The starting design is a nanobody that sits against a largely helical surface of its target, a reverse transcriptase zinc-binding domain-containing protein from Brassiceae. Nothing here has been assayed: structures and effects on binding alike are a model's predictions.

Target sequence: MCVLCKGAAETRNHLFYECSFTGQIWEHLTKGILGNSYTNVWSEIVTLISKCSREKNSLFCIRYALQASIHTIWRERNKIRHGEKPLPLSKLKKLIDKGVRNKLSLMRSKGLKGRETILQFWFETRLQIAIERME

Starting nanobody, numbered sequentially rather than by an antibody scheme: QVQLQESGGGLVQAGGSLRLSCAASRSLSNILFMNWYRQPPGMQRELVATIFNEGGTYYADSVKGRFTISRDRARNTVYLQMNSLKPEDTGVYYCNAIEFDEGEIDLDVYWGQGTQVTVSS

Co-folded model of the target and the binder:
């Protein structure tokens, strides 16, 4: 039984990102970037991030969001299996978003070539999700 | 930079076993996850298995219960144990790693050169 969603078995593919709990995290982080190309299927995600076919800032944000969400989900799952109280989904989303924003702010402050607008890009993809919901 | 070197491929009878190795040039603790892909003759590369740096694995449905991905952190090596091999497992097997390089503030995607696996009926 998956300790995060409590509604399905923790199969080998469930946690990343077919689980109703973790899927909501992944959607939150990446739907605004991927739009109609959004996927929660692991093999598709790995293929997507392994190619250099996307715009540089978009690809970095997807890759970094993936890394941050894997770390956070695994740590949360292990904490719950060892008796700790689950964090609410909204708190996990905020923690990961803050981690991404902190990383992107650092990249901007270092003046890295081609990364000057990466934080603004991240912000715009958050607004894109909100706009889509209004329609 | 990470250099990836696959080994352990070869010719094997159906029902047999092989163990593939992927040696990384430095510590695996900086790698988000490592993958095995395969490319069957005349087909696209397909994901076979993933091992996550923090724990956990993924397997394609086609290899479920027959293949096991594992790692030896001391040797910076990831393994793919392939049991109950079938002719459809034939292909070039590639190791892949995704790493966040702190010095370049970017993600690096590394591929090995591949190792041939041929399963005869």
């Amino acid at each position: 039984m998956c300790v995060l969603c409590k509604g399905a078995a923790e199969t080998r593919n469930h946690l990343f990102y077919e689980c109703s709990f973790t899927g909501q995290i992944w959607e939150h982080l990446t739907k605004g970037i991927l739009g109609n190309s959004y996927t929660n299927v692991w093999s598709e995600i790995v293929t997507l991030i392994s190619k250099c076919s996307r715009e540089k800032n978009s690809l970095f944000c997807i890759r970094y969001a993936l890394q941050a969400s894997i770390h956070t989900i695994w740590r949360e799952r292990n904490k719950i299996r060892h008796g700790e109280k689950p964090l609410p989904l909204s708190k996990l989303k905020k923690l990961i978003d803050k981690g991404v924003r902190n990383k992107l702010s650092l990249m901007r402050s270092k003046g890295l070539k081609g990364r000057e607008t990466i934080l603004q890009f991240w912000f715009e993809t958050r607004l894109q999700i909100a706009i889509e919901r209004m329609e | 930079q990470v250099q990836l070197q696959e080994s352990g491929g070869g010719l094997v009878q159906a029902g047999g076993s092989l163990r593939l190795s992927c040696a990384a040039s430095r510590s695996l603790s900086n790698i988000l996850f490592m993958n095995w892909y395969r490319q069957p003759p005349g087909m696209q590369r397909e994901l076979v298995a993933t091992i996550f740096n923090e724990g956990g694995t993924y397997y394609a449905d086609s290899v479920k219960g027959r293949f096991t991905i594992s790692r030896d952190r001391a040797r910076n090596t990831v393994y793919l144990q392939m049991n109950s091999l079938k002719p459809e497992d034939t292909g070039v097997y590639y190791c892949n790693a995704i790493e966040f390089d702190e010095g370049e503030i970017d993600l690096d995607v590394y591929w090995g050169q591949g190792t041939q696996v041929t399963v005869s009926s």

In CDR1, the binder's F33 rests on the target's W42, V46, I49 and L66. In CDR2, T50, F52 and Y58 gather around target W42, while E54 reaches target H71 and W74. In CDR3, I98, F100 and L107 lie against target I49, F60, R63 and Y64. Each trial mutates the running best, initially this design.

Consider Y59N in CDR2, which is predicted to worsen binding. The tyrosine lies against the target's R12. Asparagine gives up that packing, and new hydrogen bonds, to target N13 and from binder T57 to R12, apparently do not replace a broad ring against the long arginine side chain. Y59 stays.

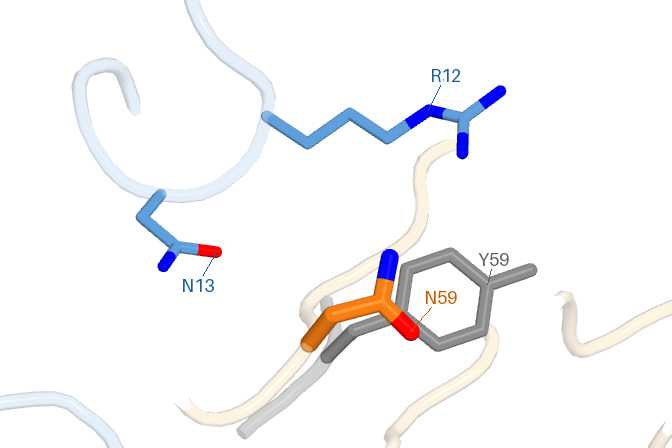
Y59N beside target R12 and N13, with the old side chain gray, the new one orange and target residues blue. These views use one predicted model apiece and draw its polar contacts as dashes; a bond that most other predictions lack is treated as absent in the text.

The next trial is E54P in CDR2, and its computed effect is favorable. Proline sacrifices glutamate's hydrogen bond to the target's H71 but keeps the packing on H71 and W74 and the backbone hydrogen bond to W74. It also reaches target I70. A compact nonpolar ring plausibly suits this patch while stiffening the loop, and the variant becomes the running best.

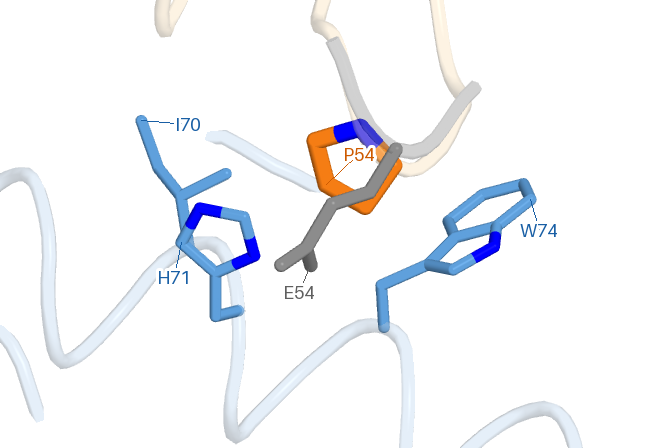
E54P with target I70, H71 and W74.

The G55A variant's affinity is estimated to be far lower than that of the running best. This CDR2 glycine only grazes the target's F16 and W74, yet with alanine no reliable complex emerges. The turn may need backbone angles that only glycine adopts easily, so it is retained.

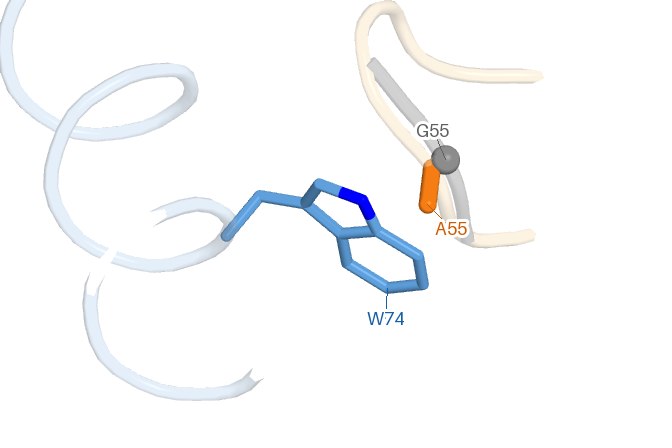
G55A, laid onto the earlier design's pose, with target W74.

In simulations of the complex, the CDR2 double mutant G56Y, T57I binds far less favorably. Originally G56 brushes the target's W74 and T57 hydrogen-bonds to the backbone of target R12; the variant has no dependable placement. Added bulk or the lost hydroxyl could be responsible, and neither mutation is kept.

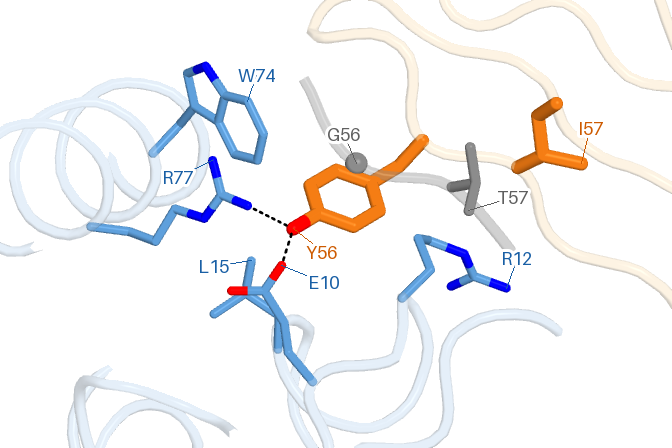
G56Y and T57I with target E10, R12, L15, W74 and R77.

When P54Y is examined, the predicted result is a loss relative to the running best. Tyrosine still touches the target's W74 but loses I70, H71 and the backbone hydrogen bond. Its larger ring seems unable to settle where proline does, so proline remains.

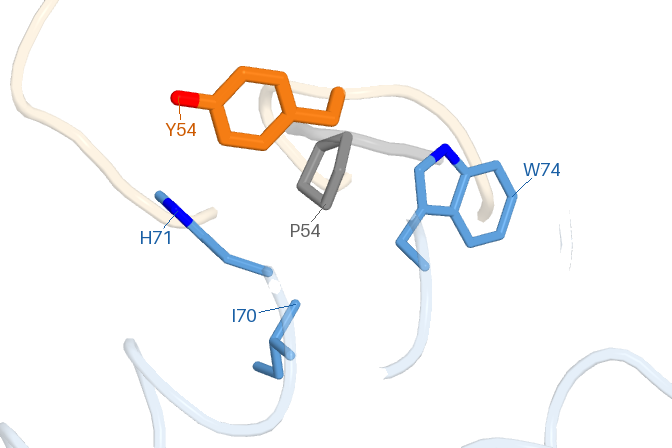
P54Y with target I70, H71 and W74.

Consider L32F in CDR1 together with P54R, a pair expected to worsen binding greatly. Leucine lies on the target's L66, Q67 and I70, adjoining the proline's patch. Both replacements are bulkier and one is charged, but the model cannot place the variant with confidence and neither can be singled out. Both are dropped.

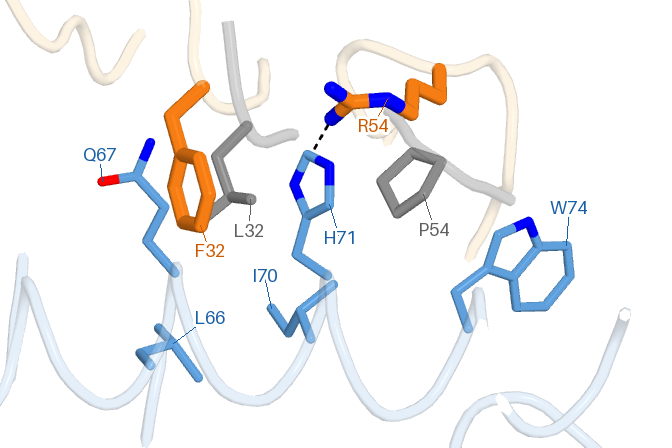
L32F and P54R with target L66, Q67, I70, H71 and W74.

For E104G in CDR3, the modelled effect is favorable. Glutamate makes only glancing contact with the target's F60, whereas the glycine backbone hydrogen-bonds to target K103. Nearby, binder I105 gains packing on target M107 and binder D106 forms a salt bridge with target R115, although backbone bonds from binder E102 and I105 disappear. Glycine probably lets the loop resettle. This becomes the running best.

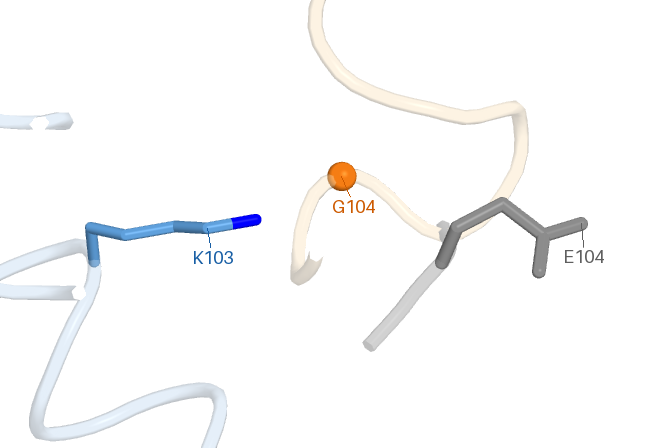
E104G with target K103, the old binder laid onto the new pose.

The affinity of the G103L variant is estimated to be close to that of the running best. Glycine and leucine alike merely skim the target's K103, so this CDR3 position seems to have room for a side chain but little use for one. Glycine stays.

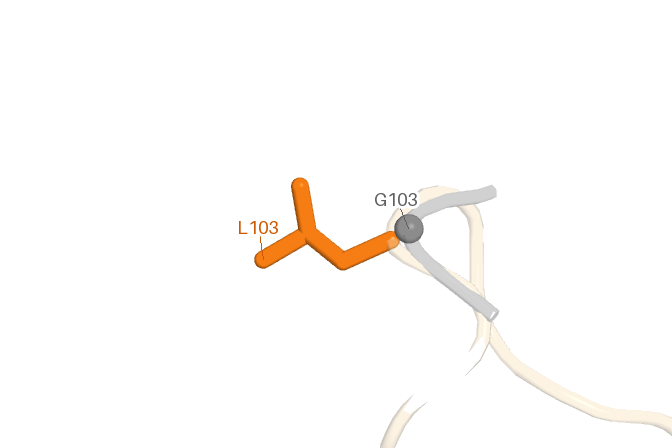
G103L, with no target residue near enough to be drawn.

In simulation, the G104I variant binds much less favorably than the running best. Isoleucine makes no lasting contact, and both the backbone bond to the target's K103 and the salt bridge from binder D106 to target R115 vanish. Taken with glutamate, this suggests that the loop fits best with no side chain here. G104 is kept.

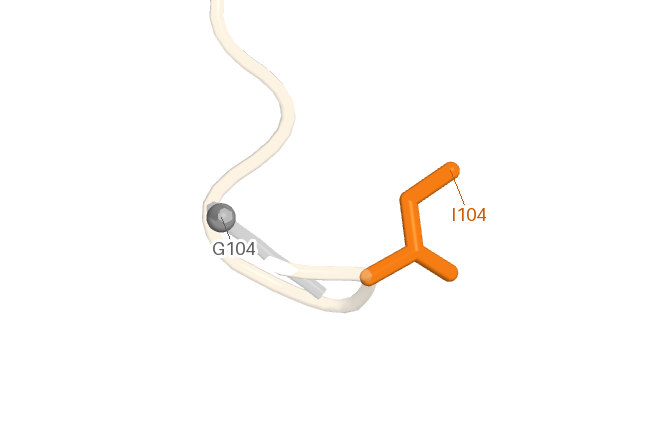
G104I, the old binder laid onto the new pose, with no target residue in range.

The next trial pairs I98F with L107F in CDR3, and the computed result is a gain. In the running best, I98 hardly reaches the target's S50, while phenylalanine lies on target V46 and I49. F107 keeps leucine's contacts with target I49 and R63. Larger rings plausibly cover this hydrophobic surface better, outweighing the loss of binder D106's salt bridge, though the credit cannot be divided. Both enter the running best.

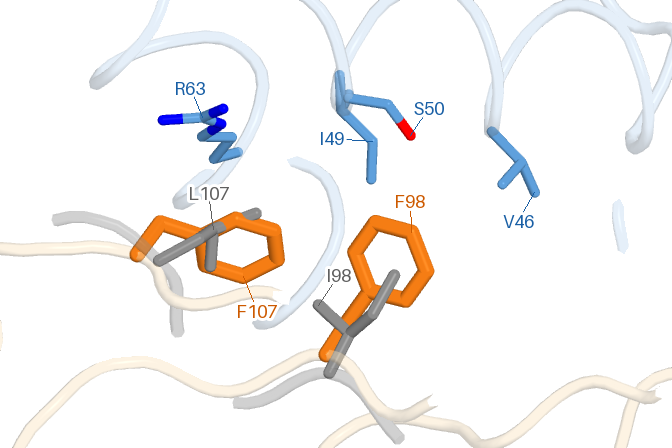
I98F and L107F with target V46, I49, S50 and R63.

Consider F33G with F98H, which together are predicted to worsen binding. Glycine abandons F33's contacts with the target's W42, V46 and I49. Histidine keeps I49 and hydrogen-bonds to target S50 but loses V46. The pair appears to trade nonpolar cover for polar contact at a cost, and both phenylalanines stay.

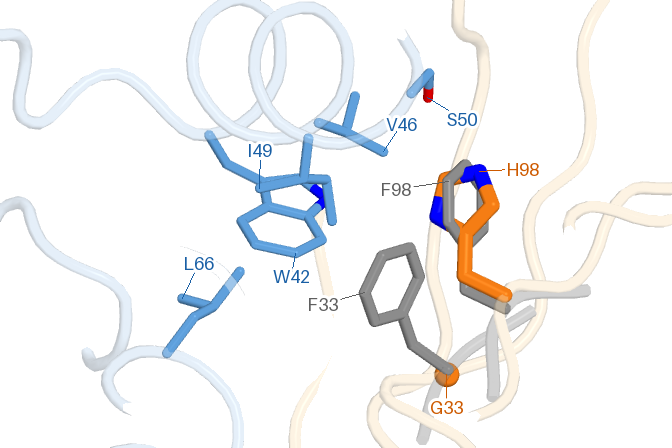
F33G and F98H with target W42, V46, I49, S50 and L66.

For I105L in CDR3, the expected effect is neutral. Leucine keeps isoleucine's contacts with the target's M107 and L112 and adds K110. Salt bridges to target K103 and R115 appear, while binder F98 and F100 lose some packing, and these changes may cancel. I105 remains.

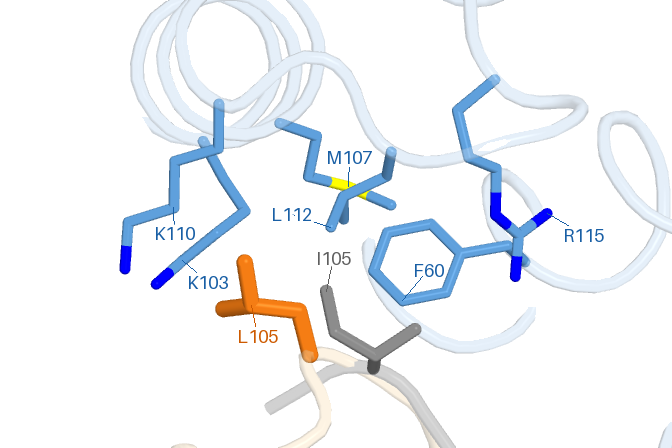
I105L with target F60, K103, M107, K110, L112 and R115.

The P54G variant's affinity is estimated to be far below that of the running best. Glycine holds none of proline's contacts with the target's I70, H71 and W74, and two hydrogen bonds to target R12 also go. Removing the ring probably costs both surface and loop rigidity, and the mutation is discarded.

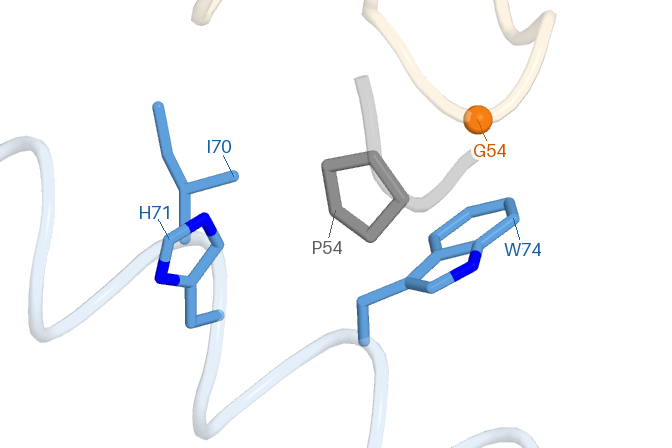
P54G with target I70, H71 and W74.

In simulations, the CDR2 pair P54A, Y58S binds far less favorably. Alanine has no steady contact, while serine replaces tyrosine's packing on the target's N13 and W42 with a hydrogen bond to N13. The binder shifts and loses contacts with target R12. Either smaller side chain could contribute, and neither is adopted.

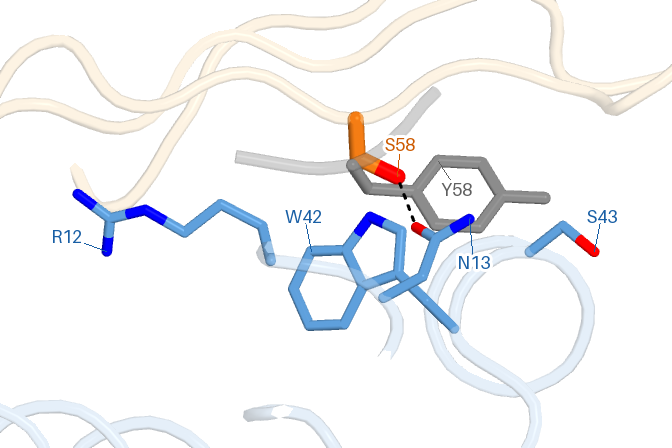
Y58S with target R12, N13, W42 and S43.

When G55D is examined, the prediction is a large loss. Aspartate lies against the target's W74, which glycine only brushes, but neighboring binder P54 loses I70, H71 and its backbone bond to W74. As with alanine, a side chain here seems to disturb the turn. G55 stays.

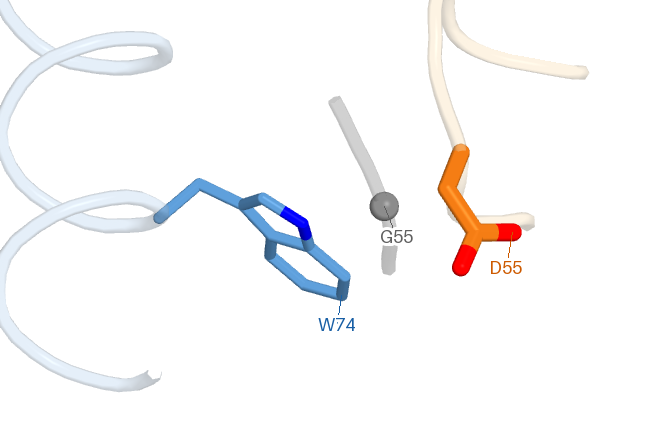
G55D with target W74.

Consider G56F with F100Y, a combination expected to worsen binding sharply. G56 lies just beside the target's W74, and F100 in CDR3 spans target F60, R63, Y64 and Q67. The variant yields no trustworthy complex and is set aside. Both trials with an aromatic residue at 56 end this way, which hints at crowding, but each includes a second mutation.

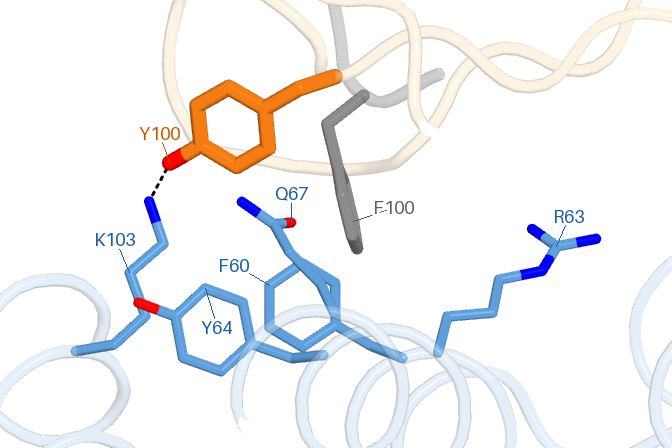
F100Y with target F60, R63, Y64, Q67 and K103.

For P54D, the computed effect is strongly unfavorable. Aspartate leaves the target's I70, H71 and W74 for a salt bridge with target R12, and the binder shifts, costing binder T57 and Y59 their own contacts with R12. A short charged side chain seems a poor match for proline's patch, so P54 is retained.

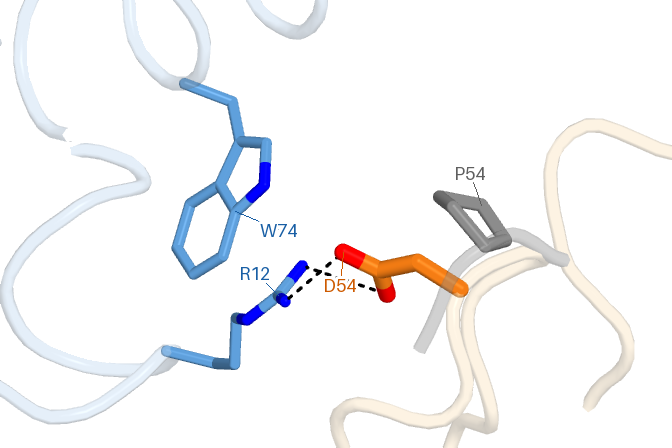
P54D with target R12 and W74, the old binder laid onto the new pose.

The best design overall carries E54P, I98F, E104G and L107F. It is predicted to bind far better than the start, with a confidently modelled interface.

Final sequence: QVQLQESGGGLVQAGGSLRLSCAASRSLSNILFMNWYRQPPGMQRELVATIFNPGGTYYADSVKGRFTISRDRARNTVYLQMNSLKPEDTGVYYCNAFEFDEGGIDFDVYWGQGTQVTVSS

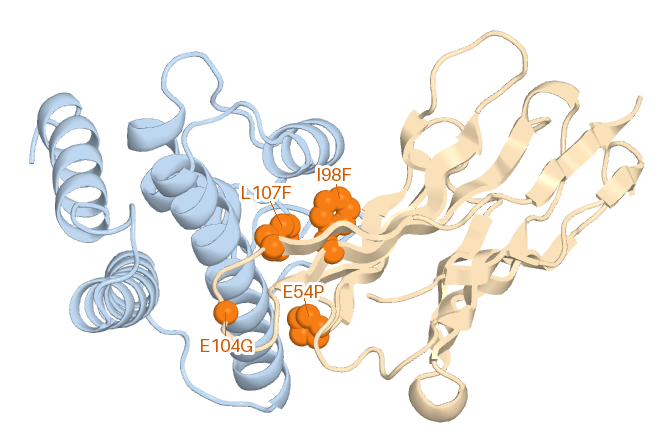
The final complex, with the target pale blue, the binder pale orange and side chains that differ from the start as orange spheres.

The predictions favor a binder that covers this target's exposed hydrophobic side chains. Aromatic residues at binder positions 33, 52, 58, 98 and 107 spread over target W42, V46 and I49, while L32 and F100 cover the helix running from target F60 to I70. Most of these are supported by their contacts or by paired mutations rather than by isolated tests. Y59 is preferred to asparagine against target R12, and either isoleucine or leucine serves at 105, against target M107 and L112.

The clearest predicted preferences concern loop shape: proline at 54, against target I70, H71 and W74, and glycine at 55 and 104. The predictions argue against adding side chains at those glycines and, less certainly, against bulk at 56. They also disfavor giving up broad nonpolar packing for a lone hydrogen bond or salt bridge, unless, as with glutamate at the outset, the polar residue manages to keep that packing too.